The target is a glutaredoxin-dependent arsenate reductase from Bacteroidota.

Target sequence: MVVYHNPKCRKSRAGLEYVRKHDPSATVVEYIREGISPEEVKKLISMLGIRPVELVRTQEDYYRENLKDTHPSDEEWYHILAENPRLIRRPVVVSNGKAVIADPPEKAGIFFNNQ

Starting binder: MSKEEKRRHKRMKKILRKIIKILYKIDDRLLTMAEKSSSPEEKAELYAMMDIVEEMMPILQEIIGLLQ

Structure prediction before any mutation:
């Protein structure tokens, strides 16, 4: 299980805490500090089963000023998010080829509920 | 809106973006301190300070959004 995490974000810390309570061995990717490739963004969006814009924090100034009235292609979105990783909604929890945005944290509960 | 007003708004947005960059730098230092600390009480205080800084971000972003 992998958690894409921003430690500066309270909601991201809450989601990671929830995941680690259930899976203490969960690994962390600090995607802003480490960087994230367009290919990795594409994989996340595919596993989430969403449109790229649904991974975007639309309250961000960069989005409002540069993207709000535009229609980027999926490939353009992968590059935009890789170049501007603060735009990425977080935390993203990945398990067995599936992903969820764990905000609220309990959305990651799907990975721990085998009933 | 006049040309001069648009230039003033563009400058105001630039100033606000500089403030946001300074806040990011503050967050970086707070996070580094929290990660290095072995005191749970100190870590909690540093995360609380980051939470205060992060509360300012949407306020500044909203002000930028009101400027044209």
């Amino acid at each position: 299980m992998v958690v894409y995490h921003n430690p500066k974000c309270r909601k991201s810390r809450a989601g990671l805490e929830y995941v680690r309570k259930h899976d203490p061995s969960a690994t962390v990717v600090e995607y802003i500090r480490e960087g994230i490739s367009p290919e990795e963004v594409k994989k996340l969006i595919s596993m989430l089963g969403i449109r790229p814009v649904e991974l975007v924090r639309t309250q961000e100034d960069y989005y409002r000023e540069n993207l709000k009235d535009t229609h980027p292609s999926d490939e353009e979105w992968y590059h935009i998010l890789a170049e501007n990783p603060r735009l990425i909604r977080r935390p993203v929890v990945v398990s067995n080829g599936k992903a969820v945005i764990a905000d609220p944290p309990e959305k990651a509960g799907i990975f721990f509920n085998n009933q | 809106m006049s040309k001069e007003e648009k230039r003033r708004h563009k400058r105001m947005k630039k100033i606000l973006r500089k403030i946001i960059k300074i806040l990011y730098k503050i967050d970086d230092r707070l996070l580094t301190m929290a990660e290095k600390s072995s005191s749970p009480e100190e870590k909690a205080e540093l995360y609380a300070m980051m939470d205060i800084v992060e509360e300012m971000m949407p306020i500044l972003q909203e002000i930028i959004g009101l400027l044209q």

Every structure here is modelled and every binding outcome is a prediction drawn from it, not a measurement.

Would you expect E35A+D51S to destabilise the starting binder–target complex?

Prediction: Yes, it is likely destabilised severely. Originally, Glu35 in the binder's first helix forms a salt bridge with target Arg33, though it lies near target Glu30, a like charge. Asp51 in the second helix bridges target Arg10 and Arg13. The variant has no reliable bound pose, plausibly because it removes two acids facing arginines. The starting design remains the current lead.

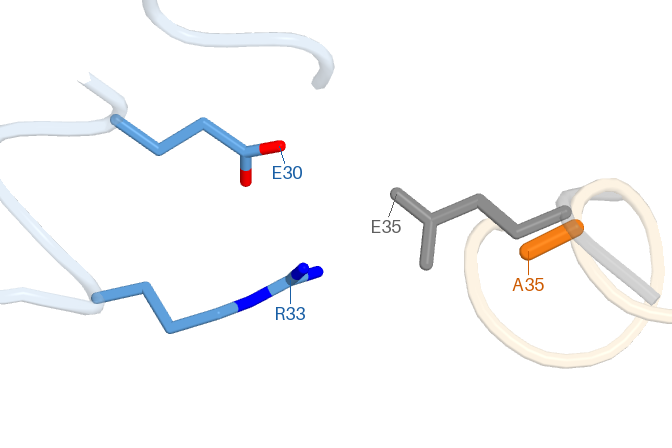
E35A near target Glu30 and Arg33, overlaid on the earlier pose, with the old side chain gray, the new one orange and target residues blue. Here and below, any dashes link polar atoms that lie close in one sampled model; the text goes by what most predictions agree on, which may be fewer bonds.

Is the E35R+D51E variant a poorer binder than the current lead?

Prediction: Yes, far poorer, and it cannot be placed with confidence. Binder Arg35 might attract target Glu30 but would repel target Arg33, while binder Glu51 keeps its charge on a longer side chain. Either edit could be responsible, and neither is kept.

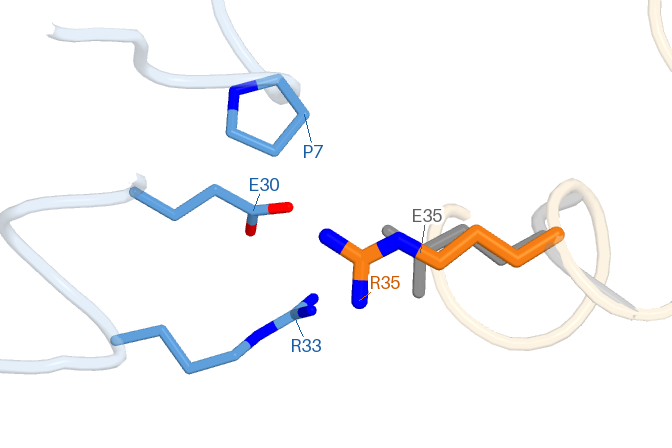
E35R overlaid on the earlier pose, with target Pro7, Glu30 and Arg33.

If we introduce D51E alone, should the binder improve?

Prediction: No, expect a steep decline, again without a dependable pose. One extra methylene is enough, which suggests that pairing with target Arg10 and Arg13 depends on aspartate's short reach as well as its charge. This edit could also account for the previous result. Binder Asp51 stays.

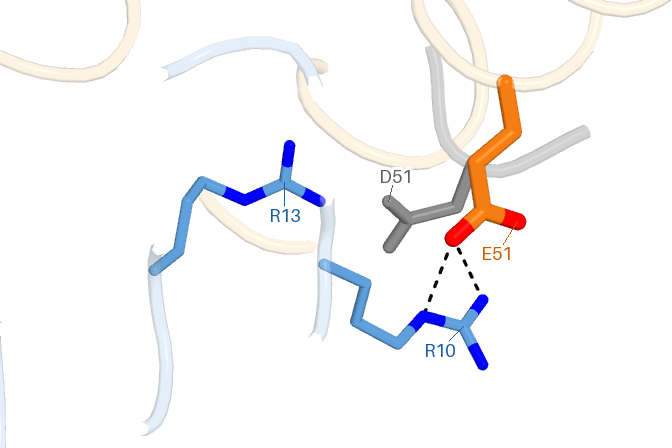
D51E beside target Arg10 and Arg13.

Would D28M+E54Q destabilise the complex?

Prediction: Yes, probably by a large margin. In the lead, binder Asp28 forms a salt bridge with target loop residue Lys8, which binder Glu54 only grazes. Neutralising both may weaken attraction to this basic patch, but no convincing pose emerges to show how. Both edits are dropped.

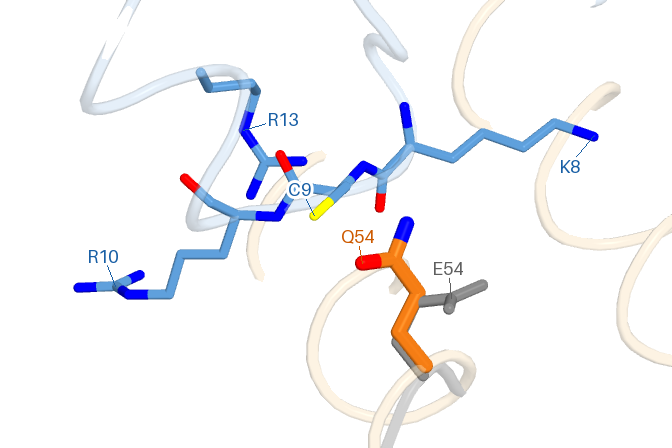
E54Q overlaid on the earlier pose, with target Lys8, Cys9, Arg10 and Arg13.

Is Y24R+D27A+E62D a poorer binder than the current lead?

Prediction: No, it is a better one. Binder Tyr24 rests against target Arg86; Arg24 keeps that packing despite the like charge and adds a salt bridge to target Glu60. Binder Asp62 bridges target Arg64, which Glu62 only brushes, while Ala27 gives up most of Asp27's contact with target Lys8. The new charge pairs may explain the gain, though no edit is isolated. This variant becomes the lead.

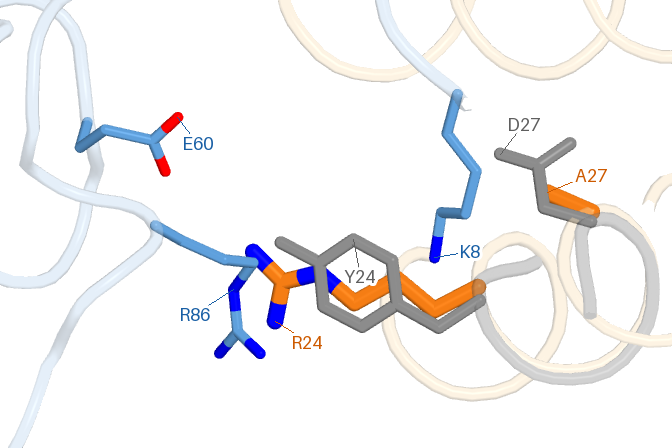
Y24R and D27A with target Lys8, Glu60 and Arg86.

Should we expect K13H+Q61W to improve the binder?

Prediction: No, expect a large decline. Binder His13 loses Lys13's salt bridge to target Glu65. Binder Trp61 leans on target Asp61 but lacks Gln61's hydrogen bonds to target Glu60 and Arg64. Binder Arg17 and Glu35 also lose their salt bridges, and binder Asp62 comes close to the like-charged target Asp61. The disruption appears to spread across the interface, and the lead is unchanged.

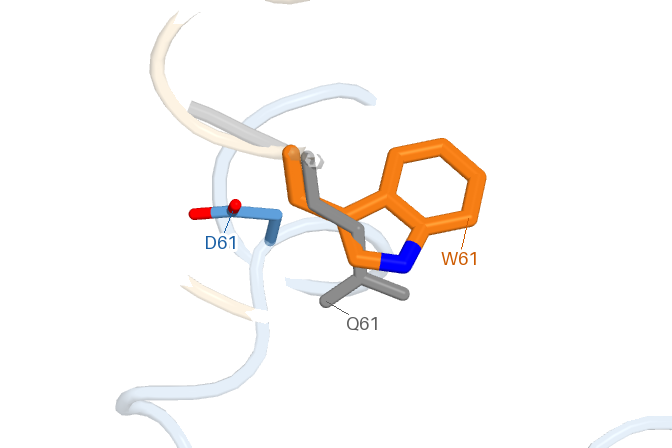
Q61W beside target Asp61, with the old binder overlaid on the new pose.

Would you expect K13R+L16A to destabilise the complex?

Prediction: No, the complex is likely stabilised. Binder Arg13 preserves the bridge to target Glu65, and position 16 makes no lasting target contact as either residue. Target Asp61 trades its salt bridge with binder Arg17 for one with Arg24, and gains packing from binder Ile20. This rearrangement may help, but neither edit can claim it alone. Both are carried forward.

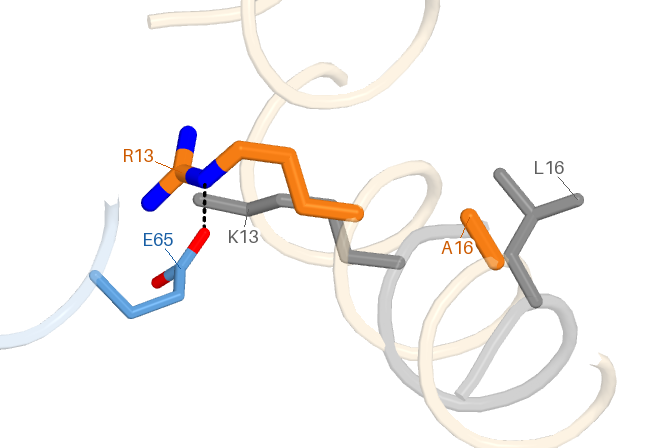
K13R and L16A with target Glu65.

Does K10R+Q61R+I64L bind more poorly than the current lead?

Prediction: Yes, much more poorly. Binder position 10 stays clear of the target. Binder Arg61 gives up Gln61's hydrogen bonds and sits near target Arg86, a likely repulsion, while Leu64 loses Ile64's faint contacts with target Asp61 and Glu65. Binder Arg13 and Arg17 both let go of target Glu65. As with tryptophan, replacing Gln61 accompanies a wider loss of contacts, though other edits are present each time. Nothing is kept.

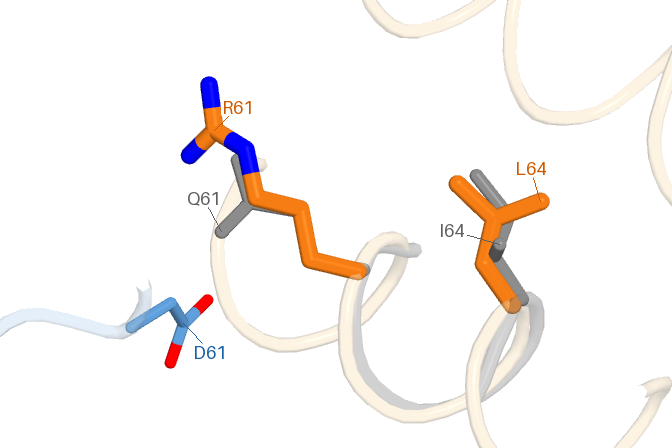
Q61R and I64L near target Asp61, with the old binder overlaid on the new pose.

If we introduce P58N+Q68S, should binding improve?

Prediction: Yes, improvement is expected. Binder position 58 has no steady target contact before or after, and the terminal Ser68 loses Gln68's hydrogen bonds to target Glu65 and Lys68. The gains lie elsewhere: binder Glu54 now hydrogen-bonds to the backbone of target Arg10 and bridges target Arg90, and binder Arg17 packs against target Asp61. Binder Asp62 loses its bridge, and Ile20 and Met50 lose packing. Removing a proline from the second helix may let it settle differently, although that is an inference. This is the new lead.

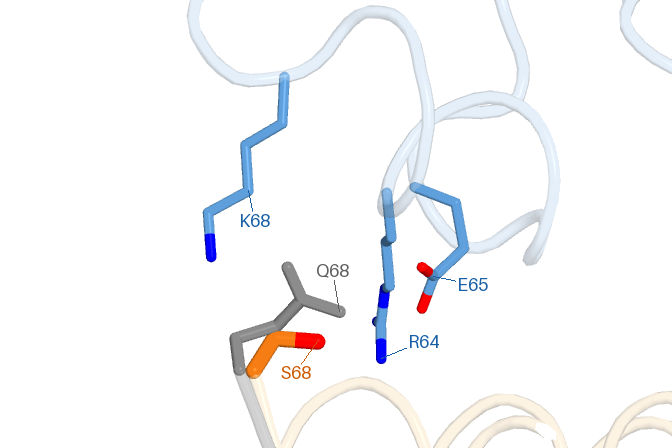
Q68S with target Arg64, Glu65 and Lys68.

Would A27S+D62E destabilise the complex?

Prediction: No, stability likely stays about the same. Binder Ser27 sits more closely against target Lys8 than Ala27 does, while Glu62 loses Asp62's remaining light contact with target Arg64. Both positions seem tolerant of these small changes. The lead stands.

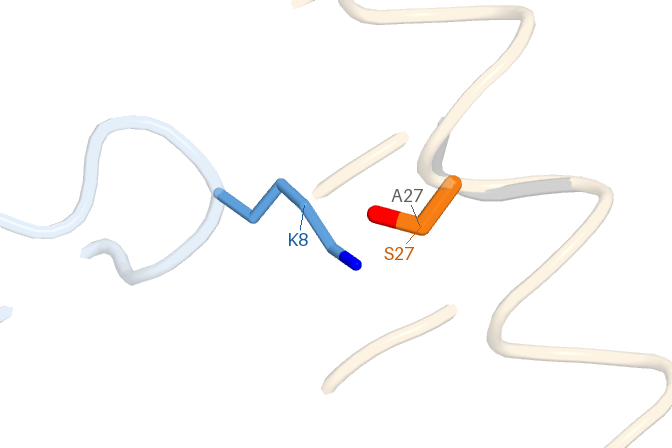
A27S beside target Lys8.

Is D28N+E54F a poorer binder than the current lead?

Prediction: Yes, far poorer, with no trustworthy pose. Binder Asn28 resembles aspartate but has no charge to offer target Lys8. Binder Phe54 cannot reproduce Glu54's bonds to target Arg90 and the Arg10 backbone, and puts a bulky ring near target Cys9. Losing this pair of acids again seems costly, and the edits are discarded.

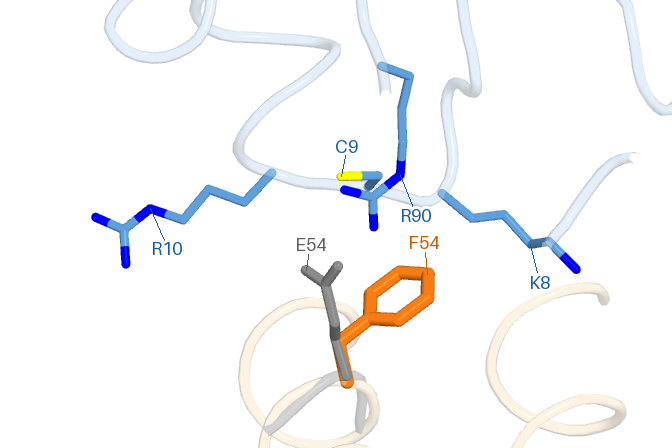
E54F overlaid on the earlier pose, with target Lys8, Cys9, Arg10 and Arg90.

Should I20M+I64V+G65L improve the binder?

Prediction: No, expect a sharp decline and no well-defined placement. In the lead, these binder residues make only glancing contacts: Ile20 with target Asp61, Gly65 with target Arg64, and Ile64 with both and with target Glu65. Leucine might crowd the space glycine leaves, but the contacts do not explain so large a loss. The lead is retained.

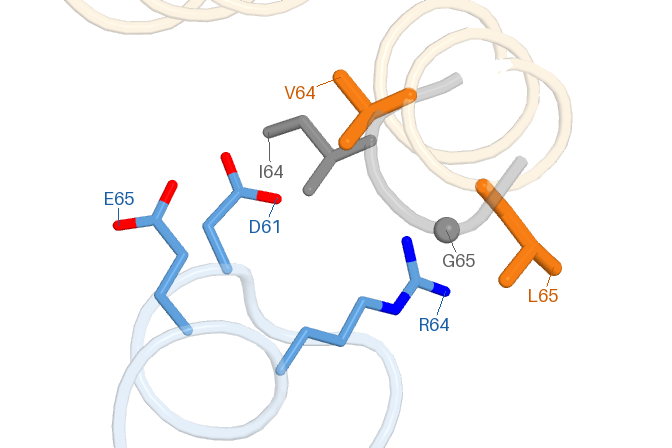
I64V and G65L with target Asp61, Arg64 and Glu65.

Would you expect L31A+Y47L to destabilise the complex?

Prediction: Yes, likely to a large degree. Binder Leu31 covers target Pro7 and Lys8, and binder Tyr47 lies against target Arg13. Shrinking one and removing the other's aromatic ring probably strips away useful packing, though the variant yields no credible pose to inspect. Neither edit is adopted.

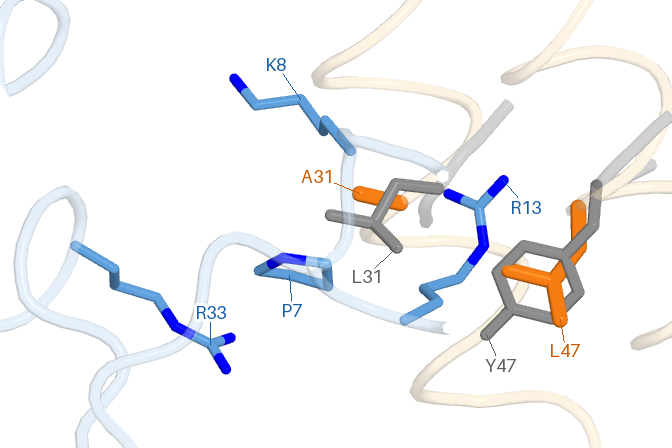
L31A and Y47L with target Pro7, Lys8, Arg13 and Arg33.

Is I20V+R24H a poorer binder than the current lead?

Prediction: No, it is roughly equivalent. Binder Val20 skims target Asp61 just as Ile20 does. Binder His24 forfeits the bridges to target Glu60 and Asp61, but still packs against target Arg86 and replaces a like-charge encounter with a hydrogen bond to it. These effects may cancel. The lead keeps Ile20 and Arg24.

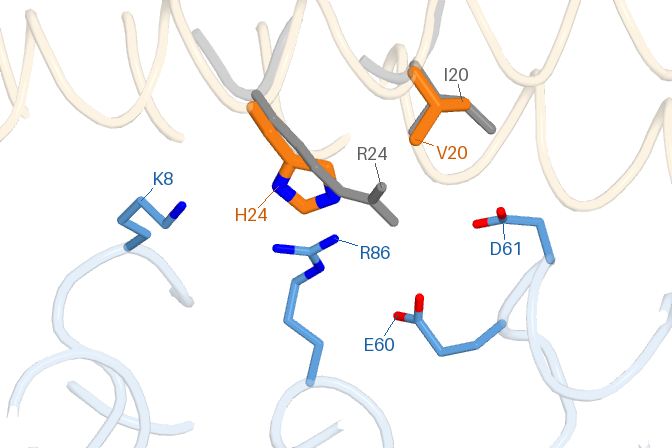
I20V and R24H with target Lys8, Glu60, Asp61 and Arg86.

If we introduce R13Y+D28E+D51S, should the binder improve?

Prediction: No, expect a major decline, with the pose left uncertain. Binder Tyr13 cannot form a salt bridge with target Glu65, Glu28 lengthens the acid facing target Lys8, and Ser51 has no charge for target Arg10 and Arg13. The loss fits every other replacement of binder Asp51, so it says little about the other two edits. All three are dropped.

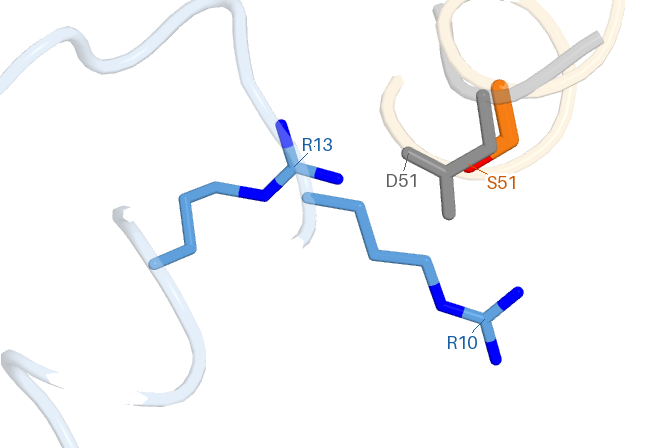
D51S overlaid on the earlier pose, with target Arg10 and Arg13.

Would I64H destabilise the complex?

Prediction: No, the complex is likely stabilised. Where binder Ile64 only brushes target Asp61, Arg64 and Glu65, His64 packs against all three and hydrogen-bonds to the latter two. Binder Gln61 also gains a hydrogen bond to target Arg64. Histidine can both donate and accept hydrogen bonds, which probably suits this mixed-charge patch better than isoleucine, leucine or valine. The gain belongs to this single edit, which is kept.

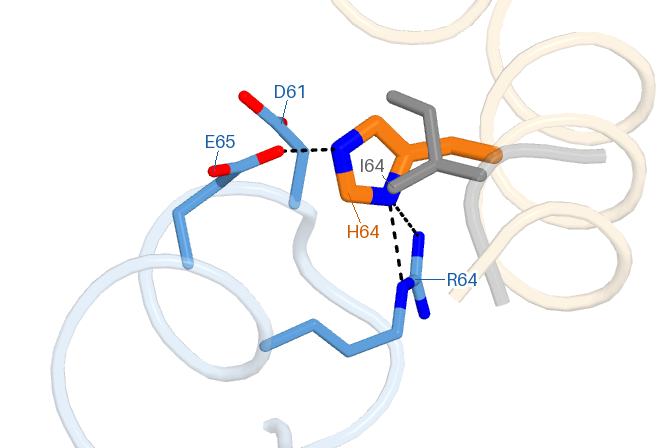
I64H with target Asp61, Arg64 and Glu65.

The best design carries K13R+L16A+Y24R+D27A+P58N+E62D+I64H+Q68S. It has a confidently modelled interface and is predicted to bind far better than the start.

Final binder: MSKEEKRRHKRMRKIARKIIKILRKIADRLLTMAEKSSSPEEKAELYAMMDIVEEMMNILQDIHGLLS

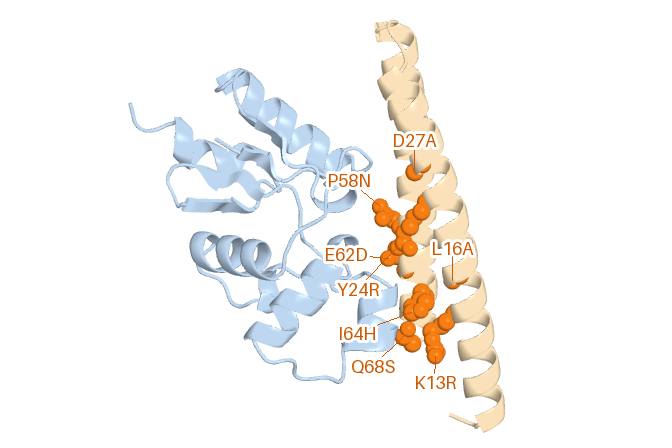
The final complex, with the target pale blue, the binder pale orange and side chains that differ from the start as orange spheres.

The predictions favor a binder that meets the target's basic patch with well-placed acids. The clearest case is binder Asp51 against target Arg10 and Arg13, where even glutamate fares badly. With evidence only from combined edits, they also favor keeping binder Asp28 for target Lys8, Glu35 for target Arg33, and Glu54 for target Arg90 and the Arg10 backbone, along with the packing of binder Leu31 and Tyr47.

Around target Glu60, Asp61, Arg64 and Glu65, they favor basic side chains at binder positions 13 and 17 and compact hydrogen-bonding ones, Gln61 and His64, on the second helix. Arginine or histidine serves at binder position 24, beside target Arg86, and positions 27 and 62 allow some latitude. They argue against neutralising the interface acids, trimming the packing residues or putting a bulky side chain at binder position 61.